The target is an outer membrane protein beta-barrel domain-containing protein from Vibrionaceae.

Target sequence: MKKYLLALGLMMAVPFSAQASQAVGIFFGSPMSGIQYKHHDLRFSLGIDDFGLAFDKTFNLGSLTKDPGMNNLYTFVGAQYVDNKYNKLGVRGGIGFQVPVDSFEFYGEVGPTLYVVEDVDLELEGQLGFRIRF

Starting minibinder sequence: DHIHIKVDKETLDLIFDVLADPTEETQQKLFDKLLENAGTDDPDVKAFIRFFIAIIAITRAILTQ

Here is the predicted structure of the unmutated complex.
């Protein structure tokens, strides 16, 4: 009886663990602040203070380097659109850190954004955020 | 203050040169051009330019795996 219940519990937990890594959150920074949804290594951001959209792919540096000491670090690349006077469409990349605590996750990142509409320019941007995993 | 560097067509071509082939030569050419466009010798601006070039090289590595 007990070993079958444990086996069933482990089997039910494994699919959730393998599929888990969704999070919703808020972030603050440049060029925008707003709400965010993350699904595995894909991140979707919606700017609220100015309308904006961003789509990023994240890469865990611990996994890339085969060094568990870097598991809290990541690199990212993505594209963004922000509706303001000076900068609109751009491509972005950078490095960040994330600190998971139970269902919560704090993160901070910095990186260059290359804006490609009207005037082409390069800016240093960054954000801090908080996500709840579910 | 935010770091902001203008990118003209020559600079954009150099960005793509690094992405296509990130050698010491292509990276140095891009660094020199971005530093010229920035119009300063500020160490923080130099560090940012090197950070940007490193991100290009990382992006290349990701795209070619």
């Amino acid at each position: 009886m007990k070993k079958y219940l444990l086996a069933l519990g482990l089997m039910m937990a494994v699919p959730f663990s393998a599929q888990a890594s969704q999070a919703v959150g808020i972030f603050f920074g440049s060029p925008m602040s707003g709400i965010q949804y993350k699904h595995h290594d894909l991140r979707f951001s919606l700017g609220i203070d100015d309308f904006g959209l961003a789509f990023d792919k994240t890469f865990n540096l611990g996994s890339l380097t085969k060094d568990p000491g870097m598991n809290n670090l990541y690199t990212f690349v993505g594209a963004q659109y922000v509706d303001n006077k000076y900068n609109k469409l751009g491509v972005r990349g950078g490095i960040g850190f994330q600190v998971p605590v139970d269902s919560f996750e704090f993160y901070g990142e910095v990186g260059p954004t290359l804006y490609v509409v009207e005037d082409v320019d390069l800016e240093l941007e960054g954000q801090l955020g908080f996500r709840i995993r579910f | 203050d935010h770091i902001h560097i203008k990118v003209d067509k020559e600079t954009l071509d150099l960005i793509f040169d690094v992405l296509a082939d990130p050698t010491e030569e292509t990276q140095q050419k891009l660094f020199d051009k971005l530093l010229e466009n920035a119009g300063t010798d500020d160490p923080d601006v130099k560090a940012f330019i090197r950070f940007f070039i490193a991100i290009i090289a990382i992006t290349r590595a990701i795209l070619t795996q």

All structures and outcomes here are computed predictions, and none has been checked by experiment.

Trial 1 makes the mutation F48R in helix 3 of the binder, where the phenylalanine rests against the target's P112, L122, E123 and L124. The variant scores far below the starting design and cannot be placed on the target with confidence. Arginine could in principle pair with E123, but the rest of this patch is nonpolar, so losing the ring and burying a charge probably costs much more than a salt bridge could return.

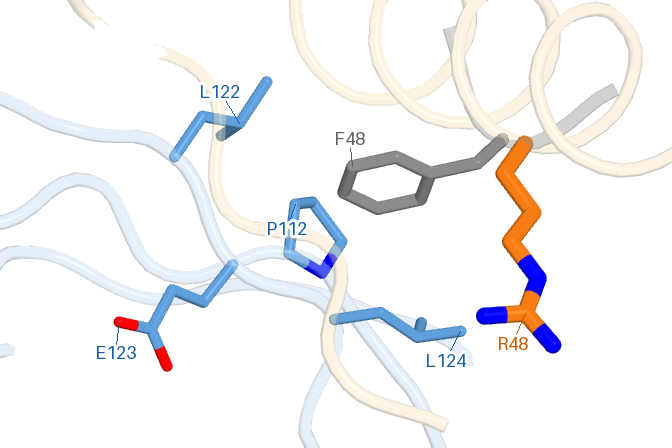
F48R laid onto the earlier pose near target P112, L122, E123 and L124, with the old side chain gray, the new one orange and target residues blue. Each close-up shows one of several predicted models, with close polar atoms joined by dashes; the text counts only contacts that most of the models share.

Trial 2 tries K6N in the binder's strand, replacing a lysine that forms a salt bridge with target D119. Predicted affinity is about the same, and the starting design stays in place. The asparagine only grazes target V120 and D121. The salt bridge therefore seems to contribute little, as is common for charge pairs exposed to water.

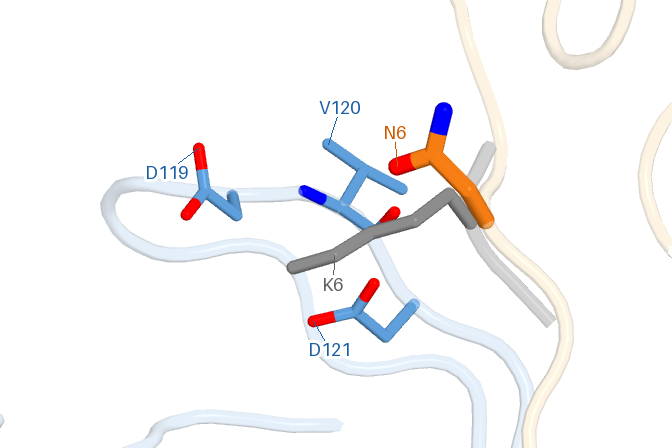
K6N beside target D119, V120 and D121.

In trial 3, F52L changes a helix 3 residue that lies against target P112 and L122. This is expected to be a much weaker binder, and no reliable binding arrangement emerges. Leucine is still hydrophobic, which suggests that the position depends on the size or flat face of the phenylalanine ring as well.

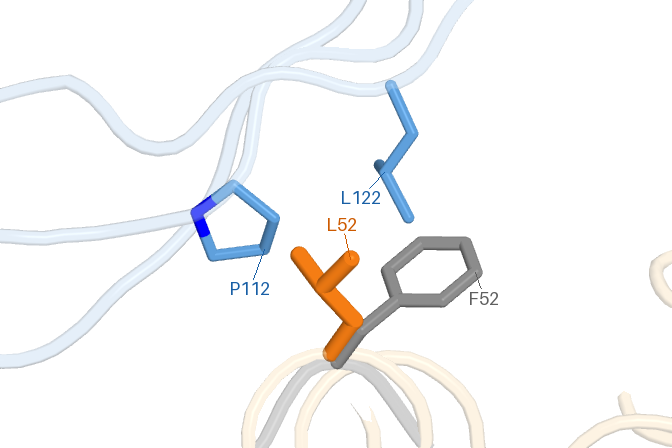
F52L superimposed on the earlier pose, with target P112 and L122.

Trial 4 combines I5K, V7E and F51Y. Binder I5 and V7 make backbone hydrogen bonds to target L122 and V120 respectively, and V7 also touches L114, V120 and D121. Binder F51 covers target I95, V110, G111, P112 and L124. Together the mutations are predicted to destabilize the complex severely, leaving its geometry uncertain. Each adds charge or polarity at a hydrophobic position, a plausible cause, but their shares of the loss cannot be separated.

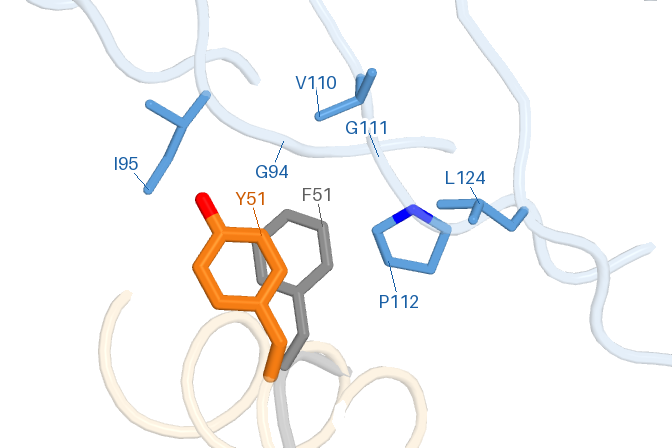
F51Y overlaid on the earlier pose among target G94, I95, V110, G111, P112 and L124.

Trial 5 tests I5A alone, at the strand position whose backbone pairs with target L122. Predicted affinity is far lower, and the binder has no dependable placement. Alanine can make the same backbone hydrogen bonds, so that contact does not explain the result. Isoleucine favors a strand conformation much more than alanine does, and its bulk may also hold the strand against the rest of the binder.

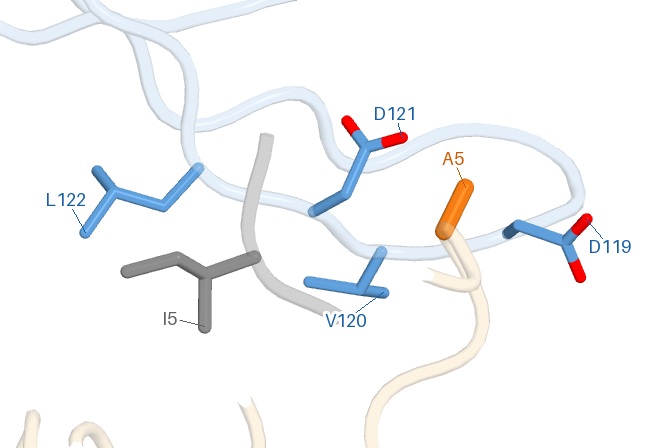
I5A set on the earlier pose, alongside target D119, V120, D121 and L122.

Trial 6 brings together I5V, I15L and F52L. On the target, the I5 backbone pairs with L122, the binder's I15 in helix 1 brushes L114, and its F52 meets P112 and L122. The combination scores far below the starting design, with no convincing bound position. F52L alone causes a large loss and could account for this one, so little can be concluded about the other two mutations.

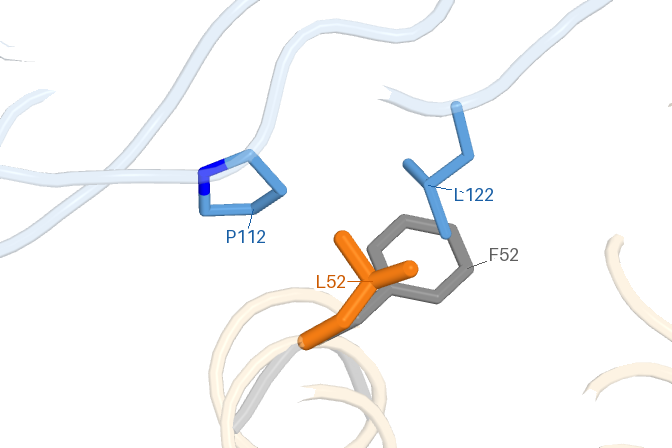
The F52L mutation of trial 6 on the earlier pose, next to target P112 and L122.

Trial 7 introduces I5E, again at the residue paired with the backbone of target L122. The mutation is expected to hurt badly, and the docking becomes uncertain. Repulsion from the target's nearby E118 and D119 may contribute. However, uncharged alanine also does poorly here, so the loss of isoleucine's hydrophobic bulk and shape is the simpler explanation.

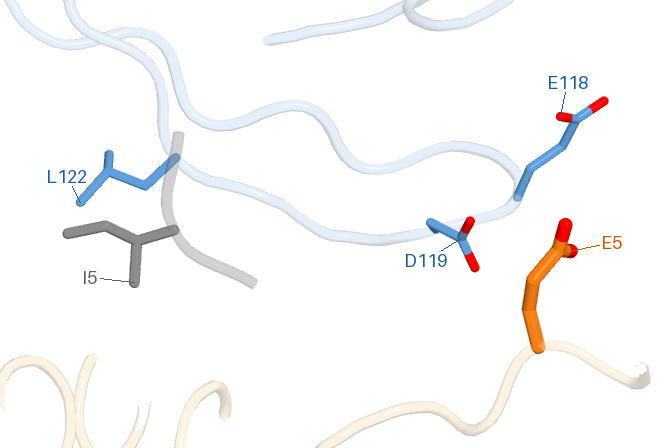
I5E laid onto the earlier pose near target E118, D119 and L122.

In trial 8, I3D alters the loop just before the binder's strand, where isoleucine both touches target L124 and shares a backbone hydrogen bond with it. The variant is expected to be a far weaker binder, and its contacts cannot be assigned reliably. A short, charged aspartate is a poor partner for leucine and probably loosens this end of the pairing. The starting sequence is still the best design so far.

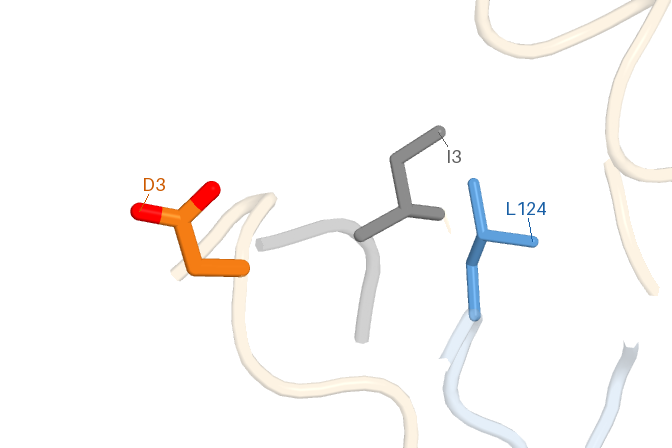
I3D overlaid on the earlier pose beside target L124.

Trial 9 makes I55Q in helix 3, where the isoleucine sits over target G93, G94 and P112. Predicted affinity is far higher, and this becomes the best design so far. Glutamine keeps those contacts and adds hydrogen bonds to target T75 and the backbone of F76, while binder V7 loses its contact with target L114. Glycines leave the neighboring backbone accessible, and glutamine seems well suited to lie across them and reach polar partners that isoleucine cannot bond with.

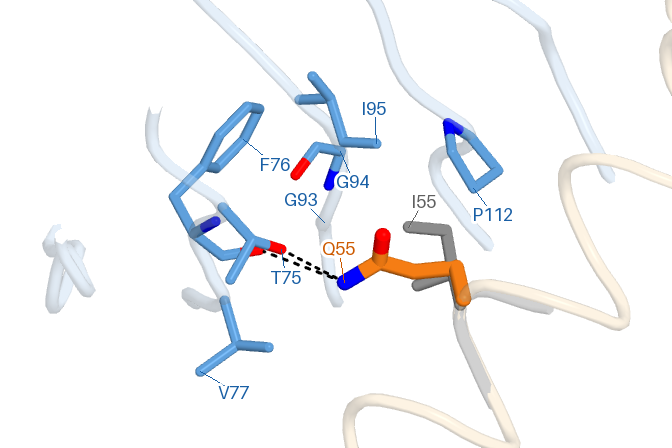
I55Q with target T75, F76, G93, G94 and P112.

Trial 10 adds L14S to that design, at a helix 1 position with no persistent target contact. The mutation is expected to help and is carried forward with I55Q. Serine makes no lasting contact either, so the interface offers no direct explanation. An effect on how helix 1 sits within the binder is possible.

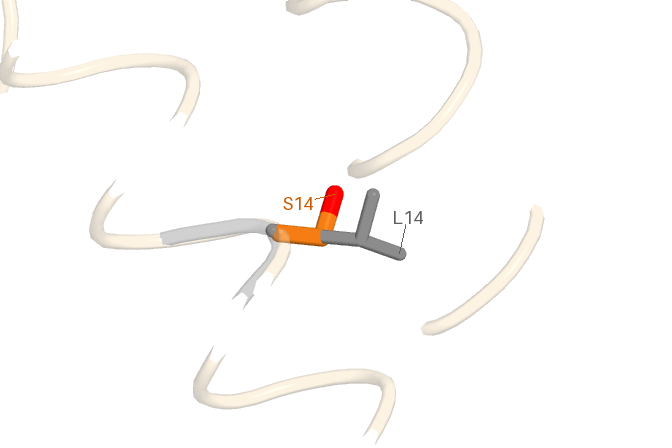
L14S, with no target residue close enough to be drawn.

Trial 11 places I5T at the strand residue that hydrogen bonds to the backbone of target L122. It scores far below the best design so far and yields no trustworthy model of the complex. Threonine shares isoleucine's beta branching and suits strands, so strand preference alone appears insufficient. Taken with alanine and glutamate, it points to a need for a substantial hydrophobic side chain.

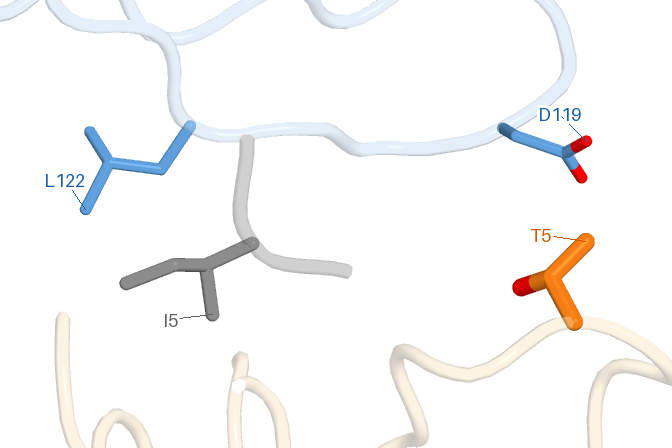
I5T superimposed on the earlier pose, with target D119 and L122.

Trial 12 combines H4F, V7A and F52L. Binder H4 touches and hydrogen bonds to target D121 and E123, binder V7 pairs with the V120 backbone and leans on V120 and D121, and binder F52 contacts P112 and L122. The set is predicted to destabilize the complex greatly, and no clear binding mode remains. Phenylalanine cannot make histidine's side-chain hydrogen bonds and alanine offers less packing surface than valine, but F52L may again be enough to explain the loss.

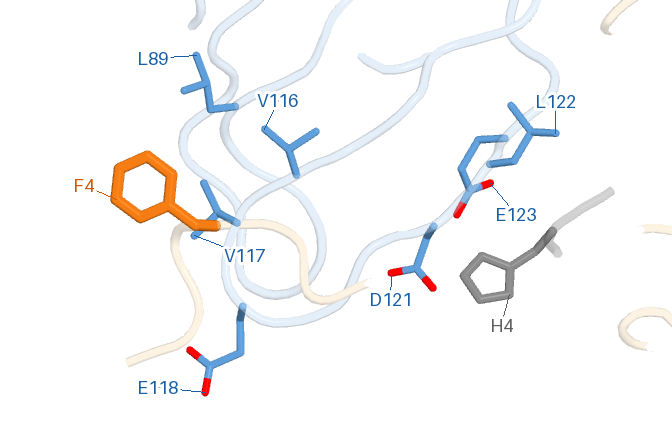
H4F set on the earlier pose, with target residues including D121, L122 and E123.

Trial 13 applies Q55I, restoring the starting residue while keeping S14. In the best design so far, the glutamine lies over target G93, G94 and P112 and hydrogen bonds to T75 and the backbones of F76 and G94. With the reversal, predicted affinity is far lower. Isoleucine still covers G93, G94 and P112 but makes none of the hydrogen bonds, which supports those bonds as the source of glutamine's advantage. Q55 is retained.

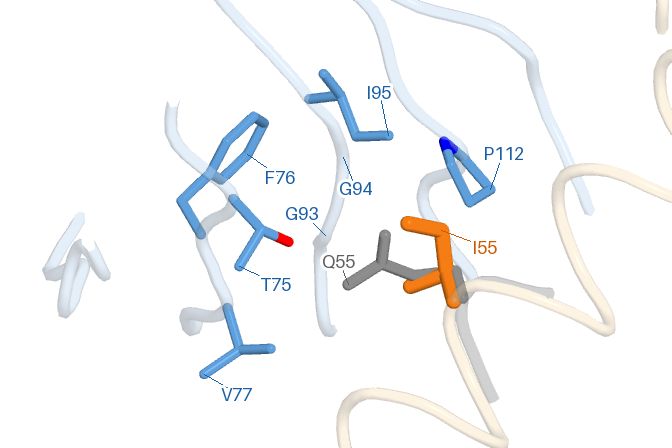
Q55I among target T75, F76, G93, G94 and P112.

In trial 14, D44A removes a negative charge from a helix 3 position that has no regular contact with the target. The variant scores about level with the best design so far and is not adopted. Alanine also stays clear of the interface, consistent with a position that tolerates either residue.

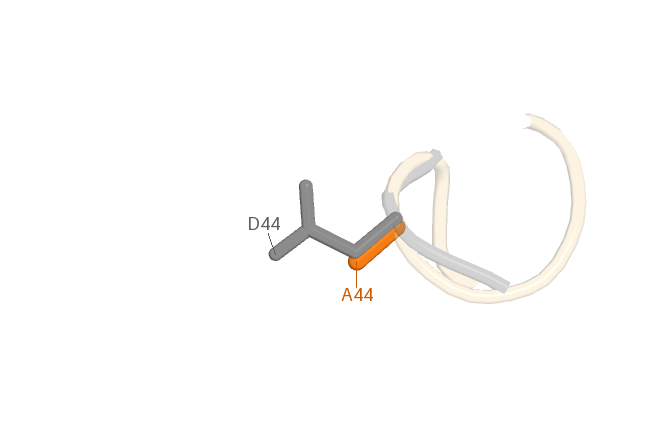
D44A, with no target residue within drawing distance.

Trial 15 tests L12K in helix 1, where the leucine rests on target V120. The mutation is expected to hurt, and L12 stays. Lysine makes no sustained target contact, and a hydrogen bond between binder H2 and target E123 also disappears. The leucine probably provides useful nonpolar cover at one end of the paired strands, and removing it may shift the pairing enough to affect the other end.

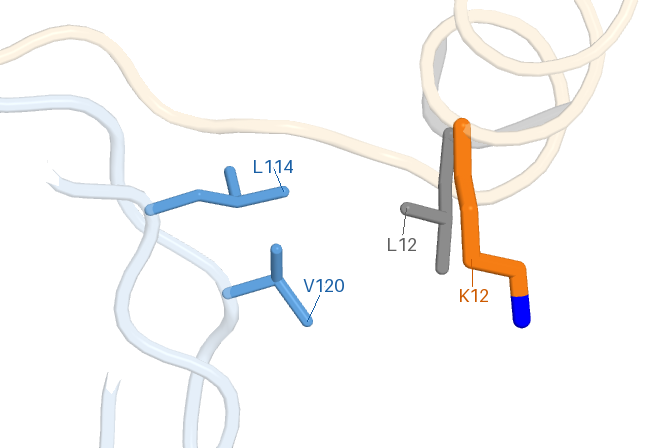
L12K near target L114 and V120.

Trial 16 makes L19F in helix 1 together with D44A and R60K in helix 3. None of the original residues consistently touches the target. The variant is expected to be a stronger binder, and all three mutations enter the best design so far. The new residues make no steady target contacts either, so any benefit is presumably indirect. D44A is neutral alone, which hints at a role for L19F, R60K or the combination, but none can be credited individually.

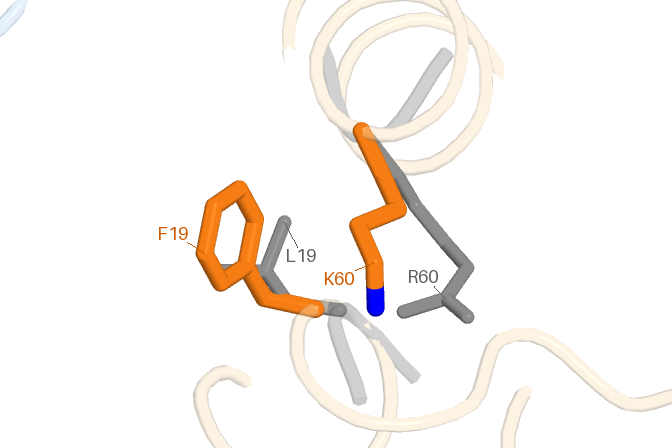
L19F and R60K, with no target residue near enough to show.

Trial 17 combines D13G, T26N and Q55T. Binder D13 and T26, in helices 1 and 2, have no stable target contacts, while Q55 lies on target G93 and G94 and hydrogen bonds to T75 and the F76 and G94 backbones. The result scores far below the best design so far. Threonine touches target G93 and P112 without making those bonds. Elsewhere, binder K6 gains contact with target D121, and binder F51 trades target G94 for L124. Threonine is probably too short to reach glutamine's partners, although the other mutations, especially a glycine within a helix, may add to the loss.

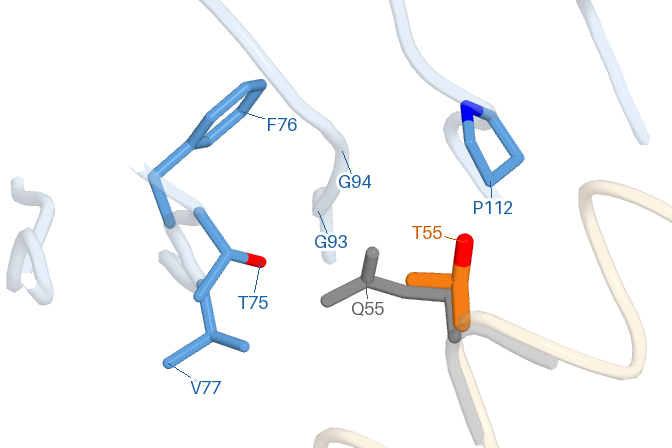
Q55T with target T75, F76, V77, G93, G94 and P112.

Trial 18 makes F52N, replacing the ring that contacts target P112 and L122. Predicted affinity is much lower, the binder's position can no longer be assigned with confidence, and the mutation is dropped. Since both polar asparagine and nonpolar leucine fare poorly here, the large aromatic ring is the likely requirement.

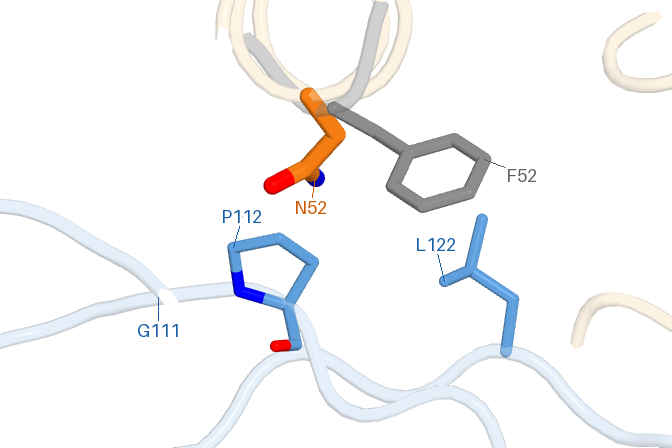
F52N laid onto the earlier pose beside target G111, P112 and L122.

The best design overall comes from trial 16 and carries L14S, L19F, D44A, I55Q and R60K. It scores far above the starting design, and its interface is predicted with confidence.

Its sequence is: DHIHIKVDKETLDSIFDVFADPTEETQQKLFDKLLENAGTDDPAVKAFIRFFIAQIAITKAILTQ

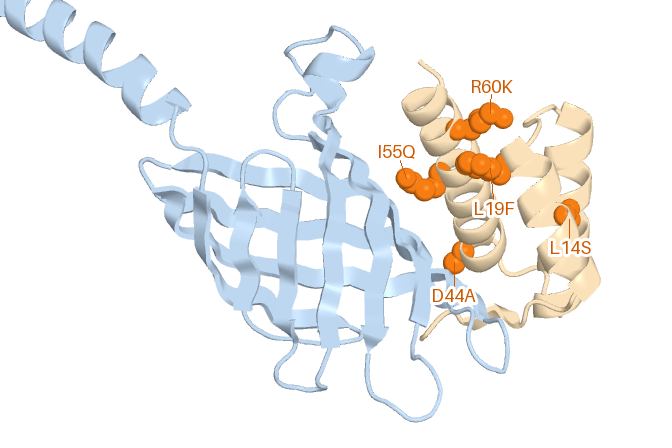
The whole final complex, with the target pale blue, the binder pale orange and side chains that differ from the start as orange spheres.

The predictions favor a binder that pairs its backbone with the target's L124, L122 and V120, here through I3, I5 and V7. Positions 3 and 5 appear to need bulky hydrophobic side chains, since aspartate at 3 and alanine, glutamate or threonine at 5 each bring a large predicted loss. Binder H2 and H4 add hydrogen bonds to target E123 and D121, though neither histidine is tested alone, and the K6 salt bridge looks dispensable. In helix 1, leucine is favored over lysine at position 12.

The predictions also favor aromatic residues on helix 3 over the nonpolar surface around target P112 and L122. Binder F48 and F52 are best kept, avoiding arginine at 48 and smaller residues at 52, even leucine. Binder F51 extends this patch toward target I95 and V110, although, like V7, it is changed only in combination. Mutations away from the interface can help, for reasons the contacts do not reveal. The clearest predicted gain comes from glutamine at binder position 55, where the preference is for a side chain long enough to cross target G93 and G94 and polar enough to hydrogen bond with T75 and the nearby backbone. Purely hydrophobic isoleucine, and probably a short polar residue, should be avoided there.